Antibody Fv variants against Pseudomonas ribosomal protein L7/L12

A helix-borne tryptophan marks this site on Pseudomonas ribosomal protein L7/L12, where helices lie beside a strand carrying a glutamate. The binding changes described here came from predicted complexes, so structures and outcomes alike were computed rather than measured.

Target sequence: MHSDNPNYASENNLYAVWLDSVGPDLIAVIAAVRELTGLPFGDAKALVESAPVAIATEISKDTADWAKARLEQARAQASVRPS

Starting Fv: VH: EVQLVESGGGLVQPGGSLRLSCAASGFTISNSLMNWVRQAPGKGLEWVGEIINEALKYTTHYAESVKGRFTISRDDSKNSLYLQMNSLKTEDTAVYYCARGPTIGVSKPEPGVHKGPWGQGTTVTVSS VL: DIVMTQTPLSLSVTPGQPASISCKSSQSALGRFGNMYLNWVLQKPGQSPQRLIYEVSKRDSGVPDRFSGSGSGTDFTLKISRVEAEDVGVYYCMQRGQGTTFGQGTKLEIK

Here is the predicted structure of the unmutated complex.
């Protein structure tokens, strides 16, 4: 559906995935963040240790939901927020 | 209007140096990963390097072909990106573009800029 | 680094006919999220590059629906259902899942 109507916010429906807290397994979360961001280990570690932090922004809802699930598989707390 | 405008290109001899600038308008770069991409005459696009945002301490990464010779920096207060090119070689001859990457690792997300054009490019010619 | 391989490297297409461009990545070990940073970029003659497709299949604002992207894993495809004269240029696939790399480009010309 391609509409300029604000109720069909296709061009402005961008989201962020947040790492709200790391949980019990730091190494697993770093691995998940590396997969999600493509960052080298040191950069991913620094990002994870900055939680609560947005891991990625300006992404589709589907991608954000998938990323949230991936972080939760690593036993982190994660959320999807409008971007 | 969202714009990226590169400048600083020119003719330089092998072994010389040149500094490129990229000024952004219509959006702020402060939360974005920023890139330099180049295109040699008649060739495809080649990633040169990137600089990440303040949250990741402005970490940089470079293509192997330029590592040790090129340095990317940014000044978020001037909404600008820079490429310092040293020890230039003839194979560095290209049009150089800046491009916005994704927004990564922010504690306080800004209202999104959904797309930005690539800049128009600035031409660097390395020739004796 | 991930190598992105495009085929074909050039296409000559009669207006109104379909076109298809393949992009293959050298590595699938990035995880699913990394593959979803697969973009298609068009550089029209004399112009700067512009993004057409992001996240494998999502069209950027203003991109006609005759353009479609698909793929997963290591195999991605850009299709143009009916090529028009304005579509001439060089098409690049680009990944951001591990660093940033471009395919070699596919030049589209009108027959």
């Amino acid at each position: 559906m391609h509409s300029d109507n604000p109720n069909y916010a296709s061009e402005n429906n961008l989201y962020a995935v947040w790492l709200d807290s790391v949980g019990p397994d730091l190494i697993a979360v770093i691995a998940a963040v590396r997969e999600l961001t493509g960052l080298p280990f040191g950069d991913a570690k620094a990002l994870v240790e900055s939680a609560p932090v947005a891991i990625a922004t300006e992404i589709s809802k589907d991608t954000a939901d998938w990323a949230k699930a991936r972080l939760e598989q690593a036993r982190a707390q994660a959320s999807v927020r409008p971007s | 209007e969202v714009q990226l405008v590169e400048s600083g290109g020119g003719l330089v001899q092998p072994g010389g140096s040149l500094r490129l600038s990229c000024a952004a308008s219509g959006f702020t770069i402060s939360n974005s990963l920023m890139n330099w991409v180049r295109q040699a005459p008649g060739k495809g696009l080649e990633w040169v390097g990137e600089i990440i945002n303040e949250a990741l301490k402005y970490t940089t990464h470079y293509a192997e072909s330029v590592k040790g010779r090129f340095t990317i920096s940014r000044d978020d207060s001037k909404n600008s990106l820079y490429l310092q090119m040293n020890s230039l070689k003839t194979e560095d001859t290209a049009v150089y573009y800046c491009a916005r990457g994704p927004t990564i690792g922010v504690s306080k997300p800004e209202p999104g800029v959904h797309k930005g054009p690539w800049g128009q490019g600035t031409t660097v010619t390395v020739s004796s | 680094d991930i190598v992105m391989t495009q085929t074909p490297l050039s296409l000559s297409v009669t207006p109104g006919q379909p076109a298809s461009i393949s992009c293959k990545s050298s590595q699938s070990a990035l995880g699913r999220f990394g593959n979803m940073y697969l973009n298609w970029v068009l550089q029209k003659p004399g112009q700067s590059p512009q993004r057409l497709i992001y996240e494998v299949s999502k069209r950027d604002s203003g991109v006609p629906d005759r353009f479609s992207g698909s793929g997963s894993g290591t195999d991605f495809t850009l299709k143009i259902s009916r090529v028009e004269a304005e579509d001439v240029g060089v098409y690049y696939c680009m990944q951001r899942g591990q660093g940033t790399t471009f395919g070699q480009g596919t030049k589209l010309e009108i027959k």

Numbering is sequential along each chain, not by an antibody scheme. At the start, heavy-chain CDR-H3 ran along the target strand from Ala54 to Glu58, while light-chain CDR-L1 covered target Trp66. Each trial was made from the best design so far, called the parent, and substitutions were carried forward only where stated.

Trial 1. With heavy-chain Ser107Gly, predicted binding went down. The serine had only grazed target Trp18 and Pro52, and the variant could not be placed reliably. Such light contacts explain little, though glycine may have made the loop too flexible.

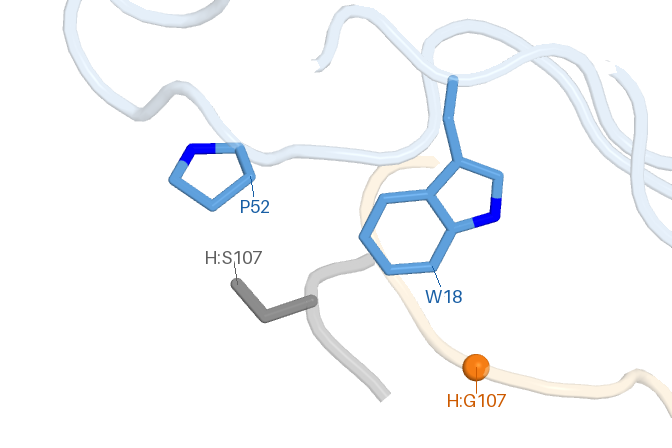
Heavy-chain Ser107Gly overlaid on the parent's pose near target Trp18 and Pro52, with the old side chain gray, the new orange and target residues blue. These views use one predicted model apiece and draw its polar contacts as dashes; the text follows the consensus of the predictions, so the two can differ.

Trial 2. Heavy-chain Ala55Val and Gly116Tyr together greatly stabilized the modelled complex, and this variant became the parent. Neither original residue had held a steady contact. The valine brushed target Leu47 and Ser50, and the tyrosine hydrogen-bonded to target Glu58. Elsewhere, heavy-chain Gly105 gained a backbone hydrogen bond with target Ile55, while heavy-chain Ile104 and Val106 settled against target Thr37 and Thr57, respectively. A better-seated CDR-H3 could explain the gain, but the trial did not separate the two substitutions.

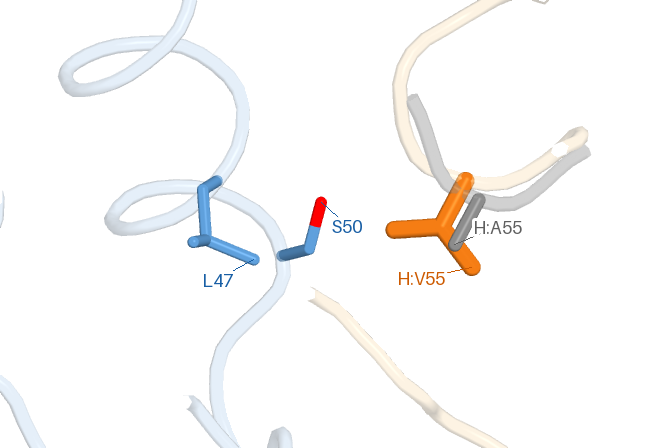
Heavy-chain Ala55Val with target Leu47 and Ser50.

Trial 3. The variant with heavy-chain Arg100Lys and Ser107Asp plus light-chain Gly97Asp was a far worse predicted binder than the parent. The lysine kept the salt bridge to target Glu58, the heavy-chain aspartate reached target Trp18 and Ser83, and the light-chain position still only skimmed target Gly38. However, the pose shifted, losing backbone bonds to target Ile55 and Thr57 and packing against Thr37. Those losses probably outweighed the new contacts, although no single substitution can be blamed.

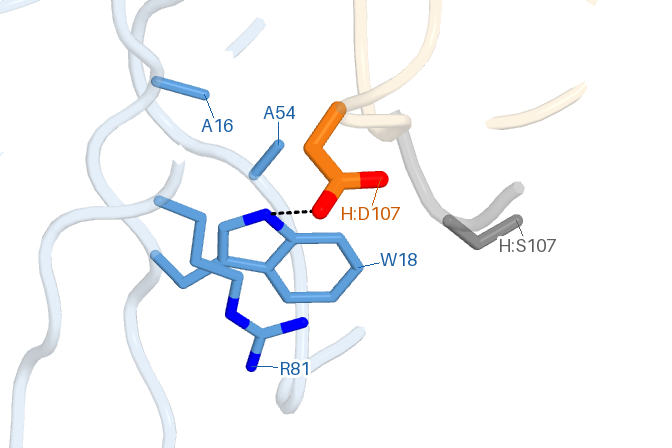
Heavy-chain Ser107Asp with target Ala16, Trp18, Ala54 and Arg81, the parent overlaid on the new pose.

Trial 4. When the binder carried heavy-chain His114Thr, its computed affinity fell sharply. The histidine had rested against target Leu14 and made a backbone hydrogen bond to target Glu58, whereas threonine kept neither contact. The shorter, branched side chain probably could not reach the leucine and hold this stretch of loop in place.

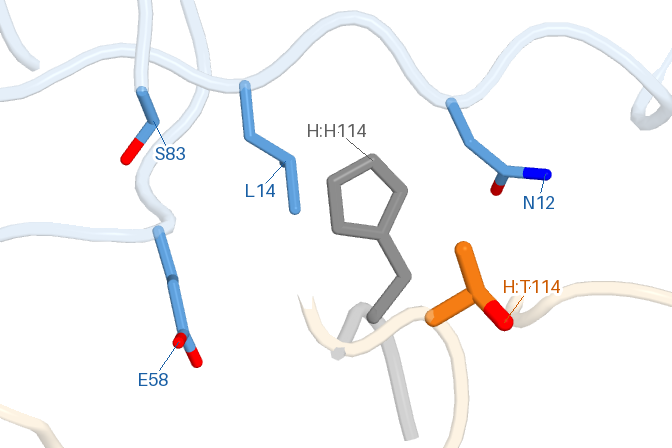
Heavy-chain His114Thr with target Asn12, Leu14, Glu58 and Ser83.

Trial 5. In the model, heavy-chain Tyr116Asn appeared to leave the Fv much worse at binding. The hydrogen bond to target Glu58 disappeared. Light-chain Tyr37 and Glu55 also lost packing against target Thr37 and Thr63, respectively, though light-chain Phe33 picked up target Thr37. Asparagine can donate a hydrogen bond too, so the likely problem was its shorter reach.

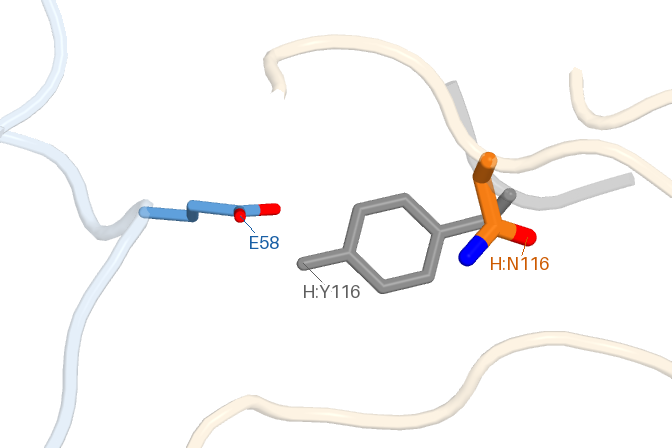
Heavy-chain Tyr116Asn with target Glu58.

Trial 6. With heavy-chain Gly105Leu, predicted binding dropped steeply. The glycine had paired its backbone with target Ala54 and Ile55, and the variant had no dependable placement. Backbones lying this close probably left no room for a leucine side chain.

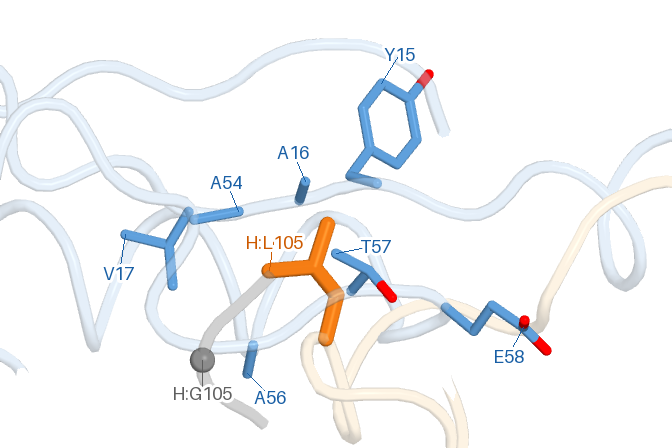
Heavy-chain Gly105Leu overlaid on the parent's pose, with target residues including Ala54, Ala56 and Thr57.

Trial 7. Heavy-chain Thr103Asn stabilized the modelled complex and was carried forward. The threonine had directed its hydrogen bonds at target Thr57 alone. Asparagine kept the backbone pairing and a side-chain bond there while also reaching target Glu58. Its amide may have helped by bridging the two neighbours, even as light-chain Met36 lost contact with target Leu36.

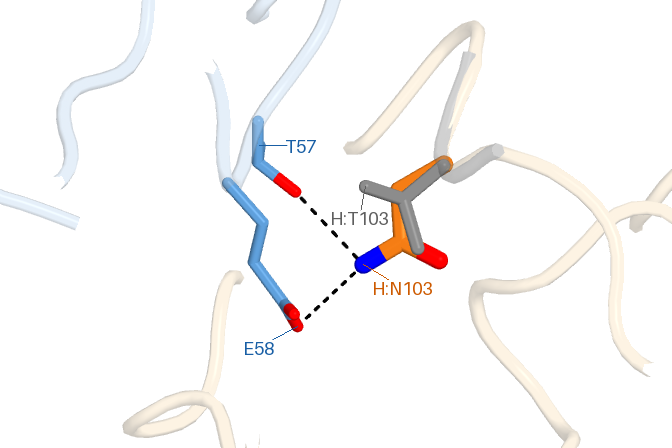
Heavy-chain Thr103Asn with target Thr57 and Glu58.

Trial 8. The heavy-chain Val106Gly variant was predicted to be a much poorer binder than the parent. The backbone bond with target Ala54 survived, but the valine's packing against target Thr57 was gone. New light-chain contacts with target Leu14, Leu36 and Ile59 did not compensate, suggesting that the strand pairing needed a nonpolar side chain beside it.

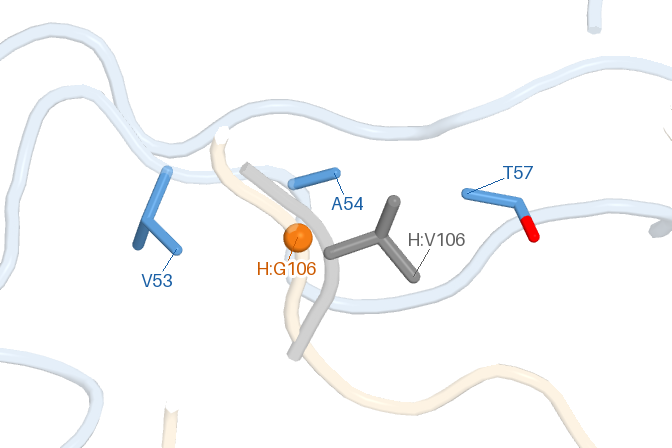
Heavy-chain Val106Gly with target Val53, Ala54 and Thr57.

Trial 9. When the binder carried both heavy-chain Val106Gly and light-chain Arg32Gly, its expected affinity fell a long way. Packing against target Thr57 was lost again, and heavy-chain Pro109 came off target Trp18. The light-chain arginine had no stable contact in this parent, and its replacement merely grazed target Glu35 and Trp66. Given trial 8, losing the valine could account for the result.

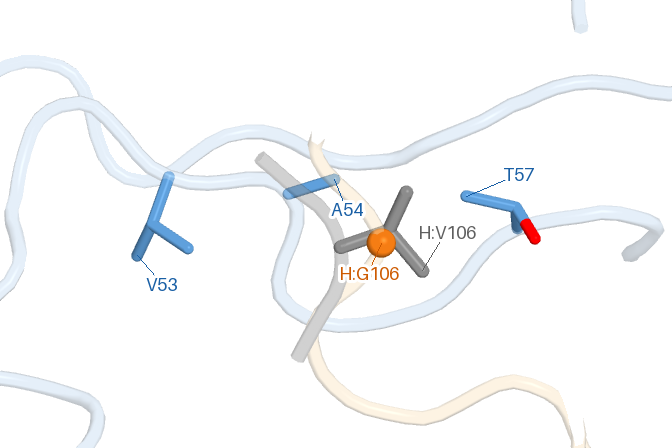
Heavy-chain Val106Gly beside target Val53, Ala54 and Thr57.

Trial 10. In the model, light-chain Gly34Pro left the Fv about as good at binding as before, and the parent was retained. Neither residue engaged the target consistently, and CDR-L1 apparently tolerated the stiffer backbone.

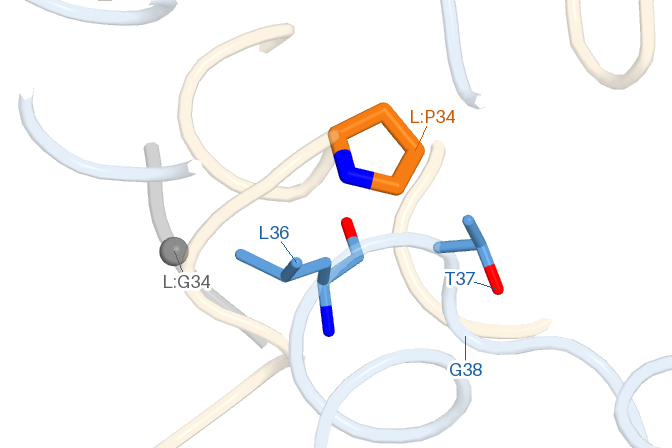
Light-chain Gly34Pro with target Leu36, Thr37 and Gly38, the parent overlaid on the new pose.

Trial 11. With heavy-chain Val106Ile and Tyr116Phe plus light-chain Gly34Ser, predicted binding went far down. Isoleucine preserved the valine's contacts, and the serine made no lasting ones. Phenylalanine lay against target Glu58 but lacked the hydroxyl to bond with it. Heavy-chain Asn103 also lost its side-chain bonds to target Thr57 and Glu58, and the pairing with target Ile55 broke, although other backbone bonds formed. The missing hydroxyl is a plausible cause, but it was not tested alone.

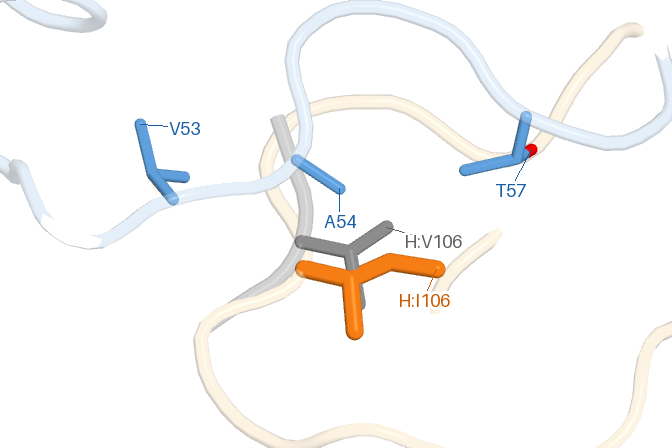
Heavy-chain Val106Ile with target Val53, Ala54 and Thr57.

Trial 12. Heavy-chain Ile104Leu, Val106Leu and Val113Ile together strongly destabilized the modelled complex. Heavy-chain Leu104 made only glancing contact with target Thr37, heavy-chain Leu106 spread onto target Trp18 and Ala54, and the new isoleucine stayed at the edge of target Glu58. The pose moved, breaking backbone bonds with target Ile55 and Thr57. Leucine lacks the beta branch of the residues it replaced, and its different shape may have pushed the loop off the strand.

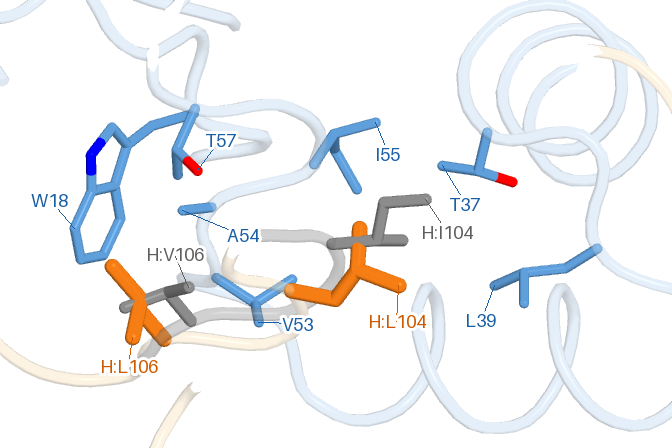
Heavy-chain Val106Leu and Ile104Leu with target residues including Trp18, Thr37, Ala54 and Thr57.

Trial 13. The light-chain Gly34Leu variant was about as good a predicted binder as the parent, which stayed in place. Like glycine, leucine found no steady partner, and light-chain Met36 regained target Leu36 without evident benefit.

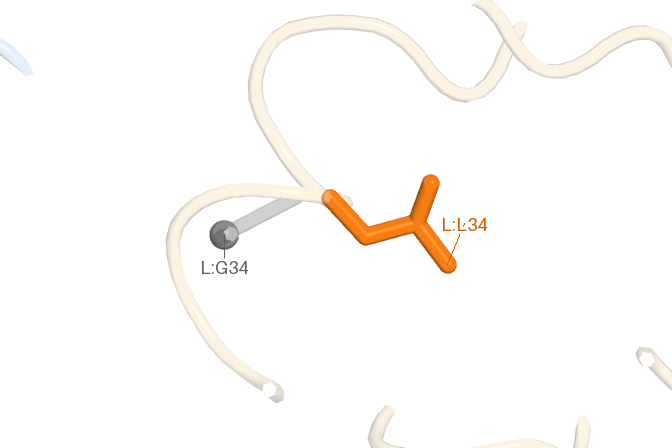
Light-chain Gly34Leu, with the parent overlaid on the new pose and no target residue near enough to draw.

Trial 14. When the binder carried heavy-chain Val106Ser, its computed affinity fell heavily. Serine, like glycine, kept the backbone bond with target Ala54 but lost the packing against target Thr57. A small polar group apparently could not stand in for valine's two methyl groups.

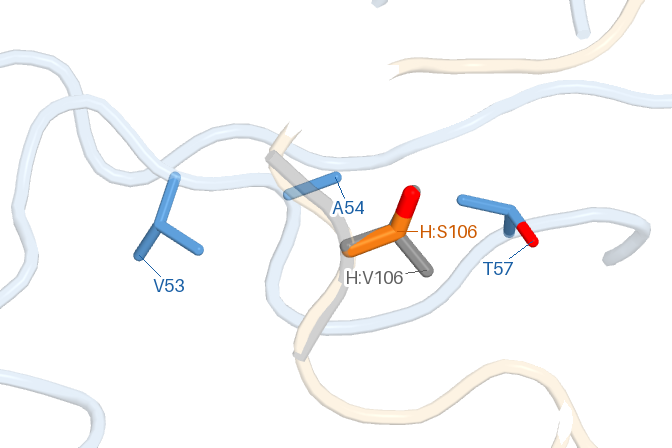
Heavy-chain Val106Ser with target Val53, Ala54 and Thr57.

Trial 15. In the model, heavy-chain Val55Trp with Val113His appeared to leave the Fv far worse at binding. Tryptophan gave up the valine's light contacts with target Leu47, Ser50 and Val53, while histidine, like its predecessor, only skimmed target Glu58. Added bulk may have strained the loops, but these small contact changes do not explain so large a loss.

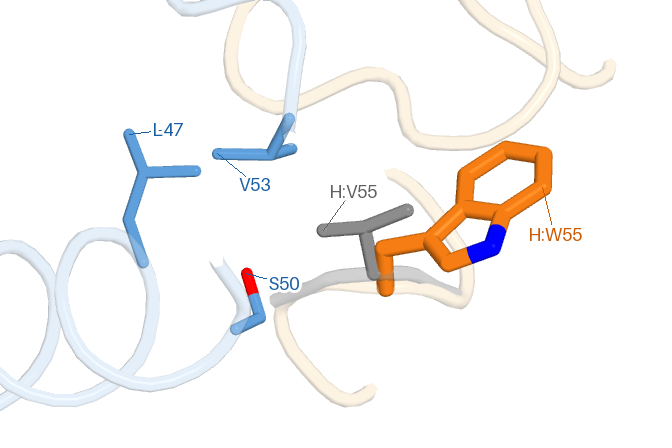
Heavy-chain Val55Trp with target Leu47, Ser50 and Val53.

Trial 16. With heavy-chain Gly105Asn and light-chain Gly97His, predicted binding declined sharply. The heavy-chain glycine had paired with target Ala54 and Ile55, the light-chain glycine had brushed target Gly38, and the variant's placement was uncertain. The resemblance to trial 6 suggests crowding at the strand, although the histidine may have contributed.

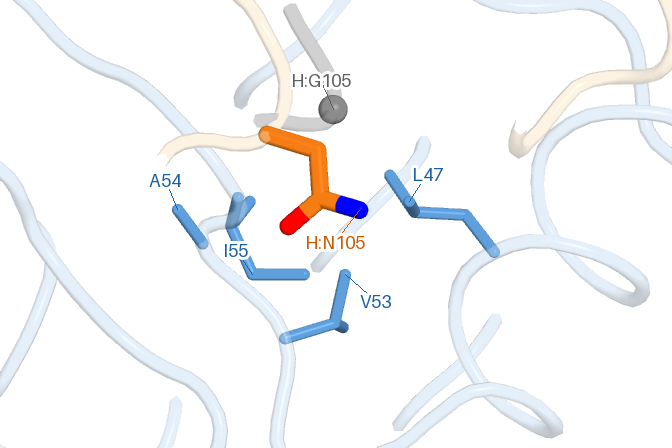
Heavy-chain Gly105Asn with target Leu47, Val53, Ala54 and Ile55.

Trial 17. Heavy-chain Ile52Leu and Val113Ile with light-chain Gly34Ala stabilized the modelled complex, and all three were kept. The new isoleucine made a backbone hydrogen bond to target Glu58, which valine had only grazed. The leucine lightly touched target Asp43 as well as Leu39, the alanine had no steady contact, and heavy-chain His61 lost target Pro40 and Asp43. The added bond may have helped, but the same isoleucine did not form it in trial 12, so the credit belongs to the combination.

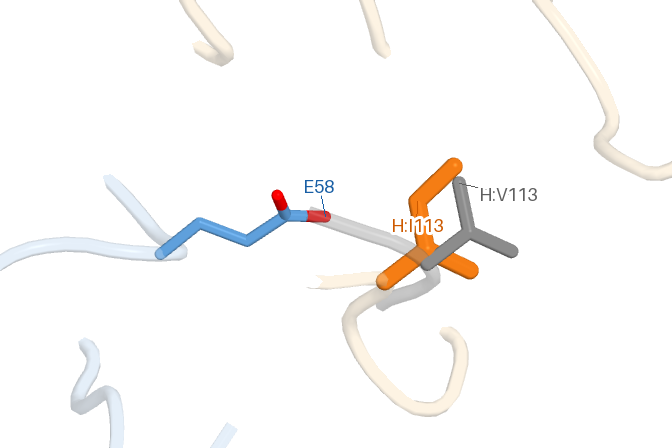
Heavy-chain Val113Ile with target Glu58.

The trial 17 variant was the best overall, with a confidently modelled interface and far better predicted binding than the start. It carried heavy-chain Ile52Leu, Ala55Val, Thr103Asn, Val113Ile and Gly116Tyr, plus light-chain Gly34Ala.

Final Fv: VH: EVQLVESGGGLVQPGGSLRLSCAASGFTISNSLMNWVRQAPGKGLEWVGEILNEVLKYTTHYAESVKGRFTISRDDSKNSLYLQMNSLKTEDTAVYYCARGPNIGVSKPEPGIHKYPWGQGTTVTVSS VL: DIVMTQTPLSLSVTPGQPASISCKSSQSALGRFANMYLNWVLQKPGQSPQRLIYEVSKRDSGVPDRFSGSGSGTDFTLKISRVEAEDVGVYYCMQRGQGTTFGQGTKLEIK

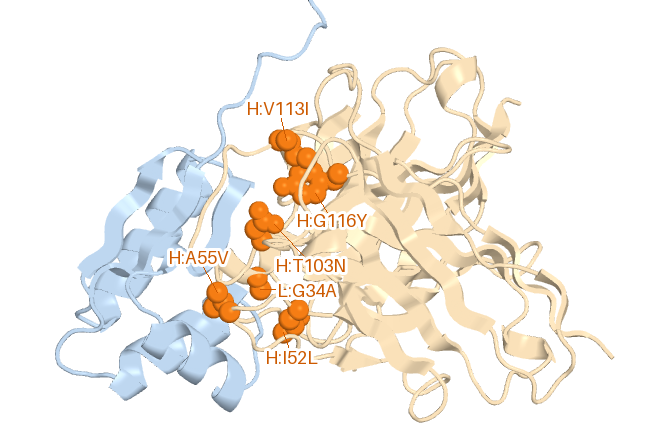
The whole final complex, with the target pale blue, the binder pale orange and side chains that differ from the start as orange spheres.

For this target, the predictions favor a CDR-H3 whose backbone pairs with target Ala54, Ile55 and Thr57. On the heavy chain, that means an amide at 103, glycine at 105 and a compact nonpolar valine at 106, with Ile104 against target Thr37. They also favor surrounding target Glu58 with the charge of heavy-chain Arg100, the long hydrogen-bond donor of heavy-chain Tyr116 and nearby loop backbone, while heavy-chain His114 rests on target Leu14.

Nonpolar cover came from heavy-chain Leu56 on target Leu39 and Leu47 and from light-chain Phe33 on target Trp66, while light-chain Glu55 and Lys58 made polar contacts with target Ser60, Asp62 and Thr63. None of these four was varied. Light-chain position 34 appeared permissive. The predictions argue against a larger residue at heavy-chain 105, glycine or serine at heavy-chain 106, shorter side chains at heavy-chain 114 or 116, and new contacts gained at the cost of the strand pairing.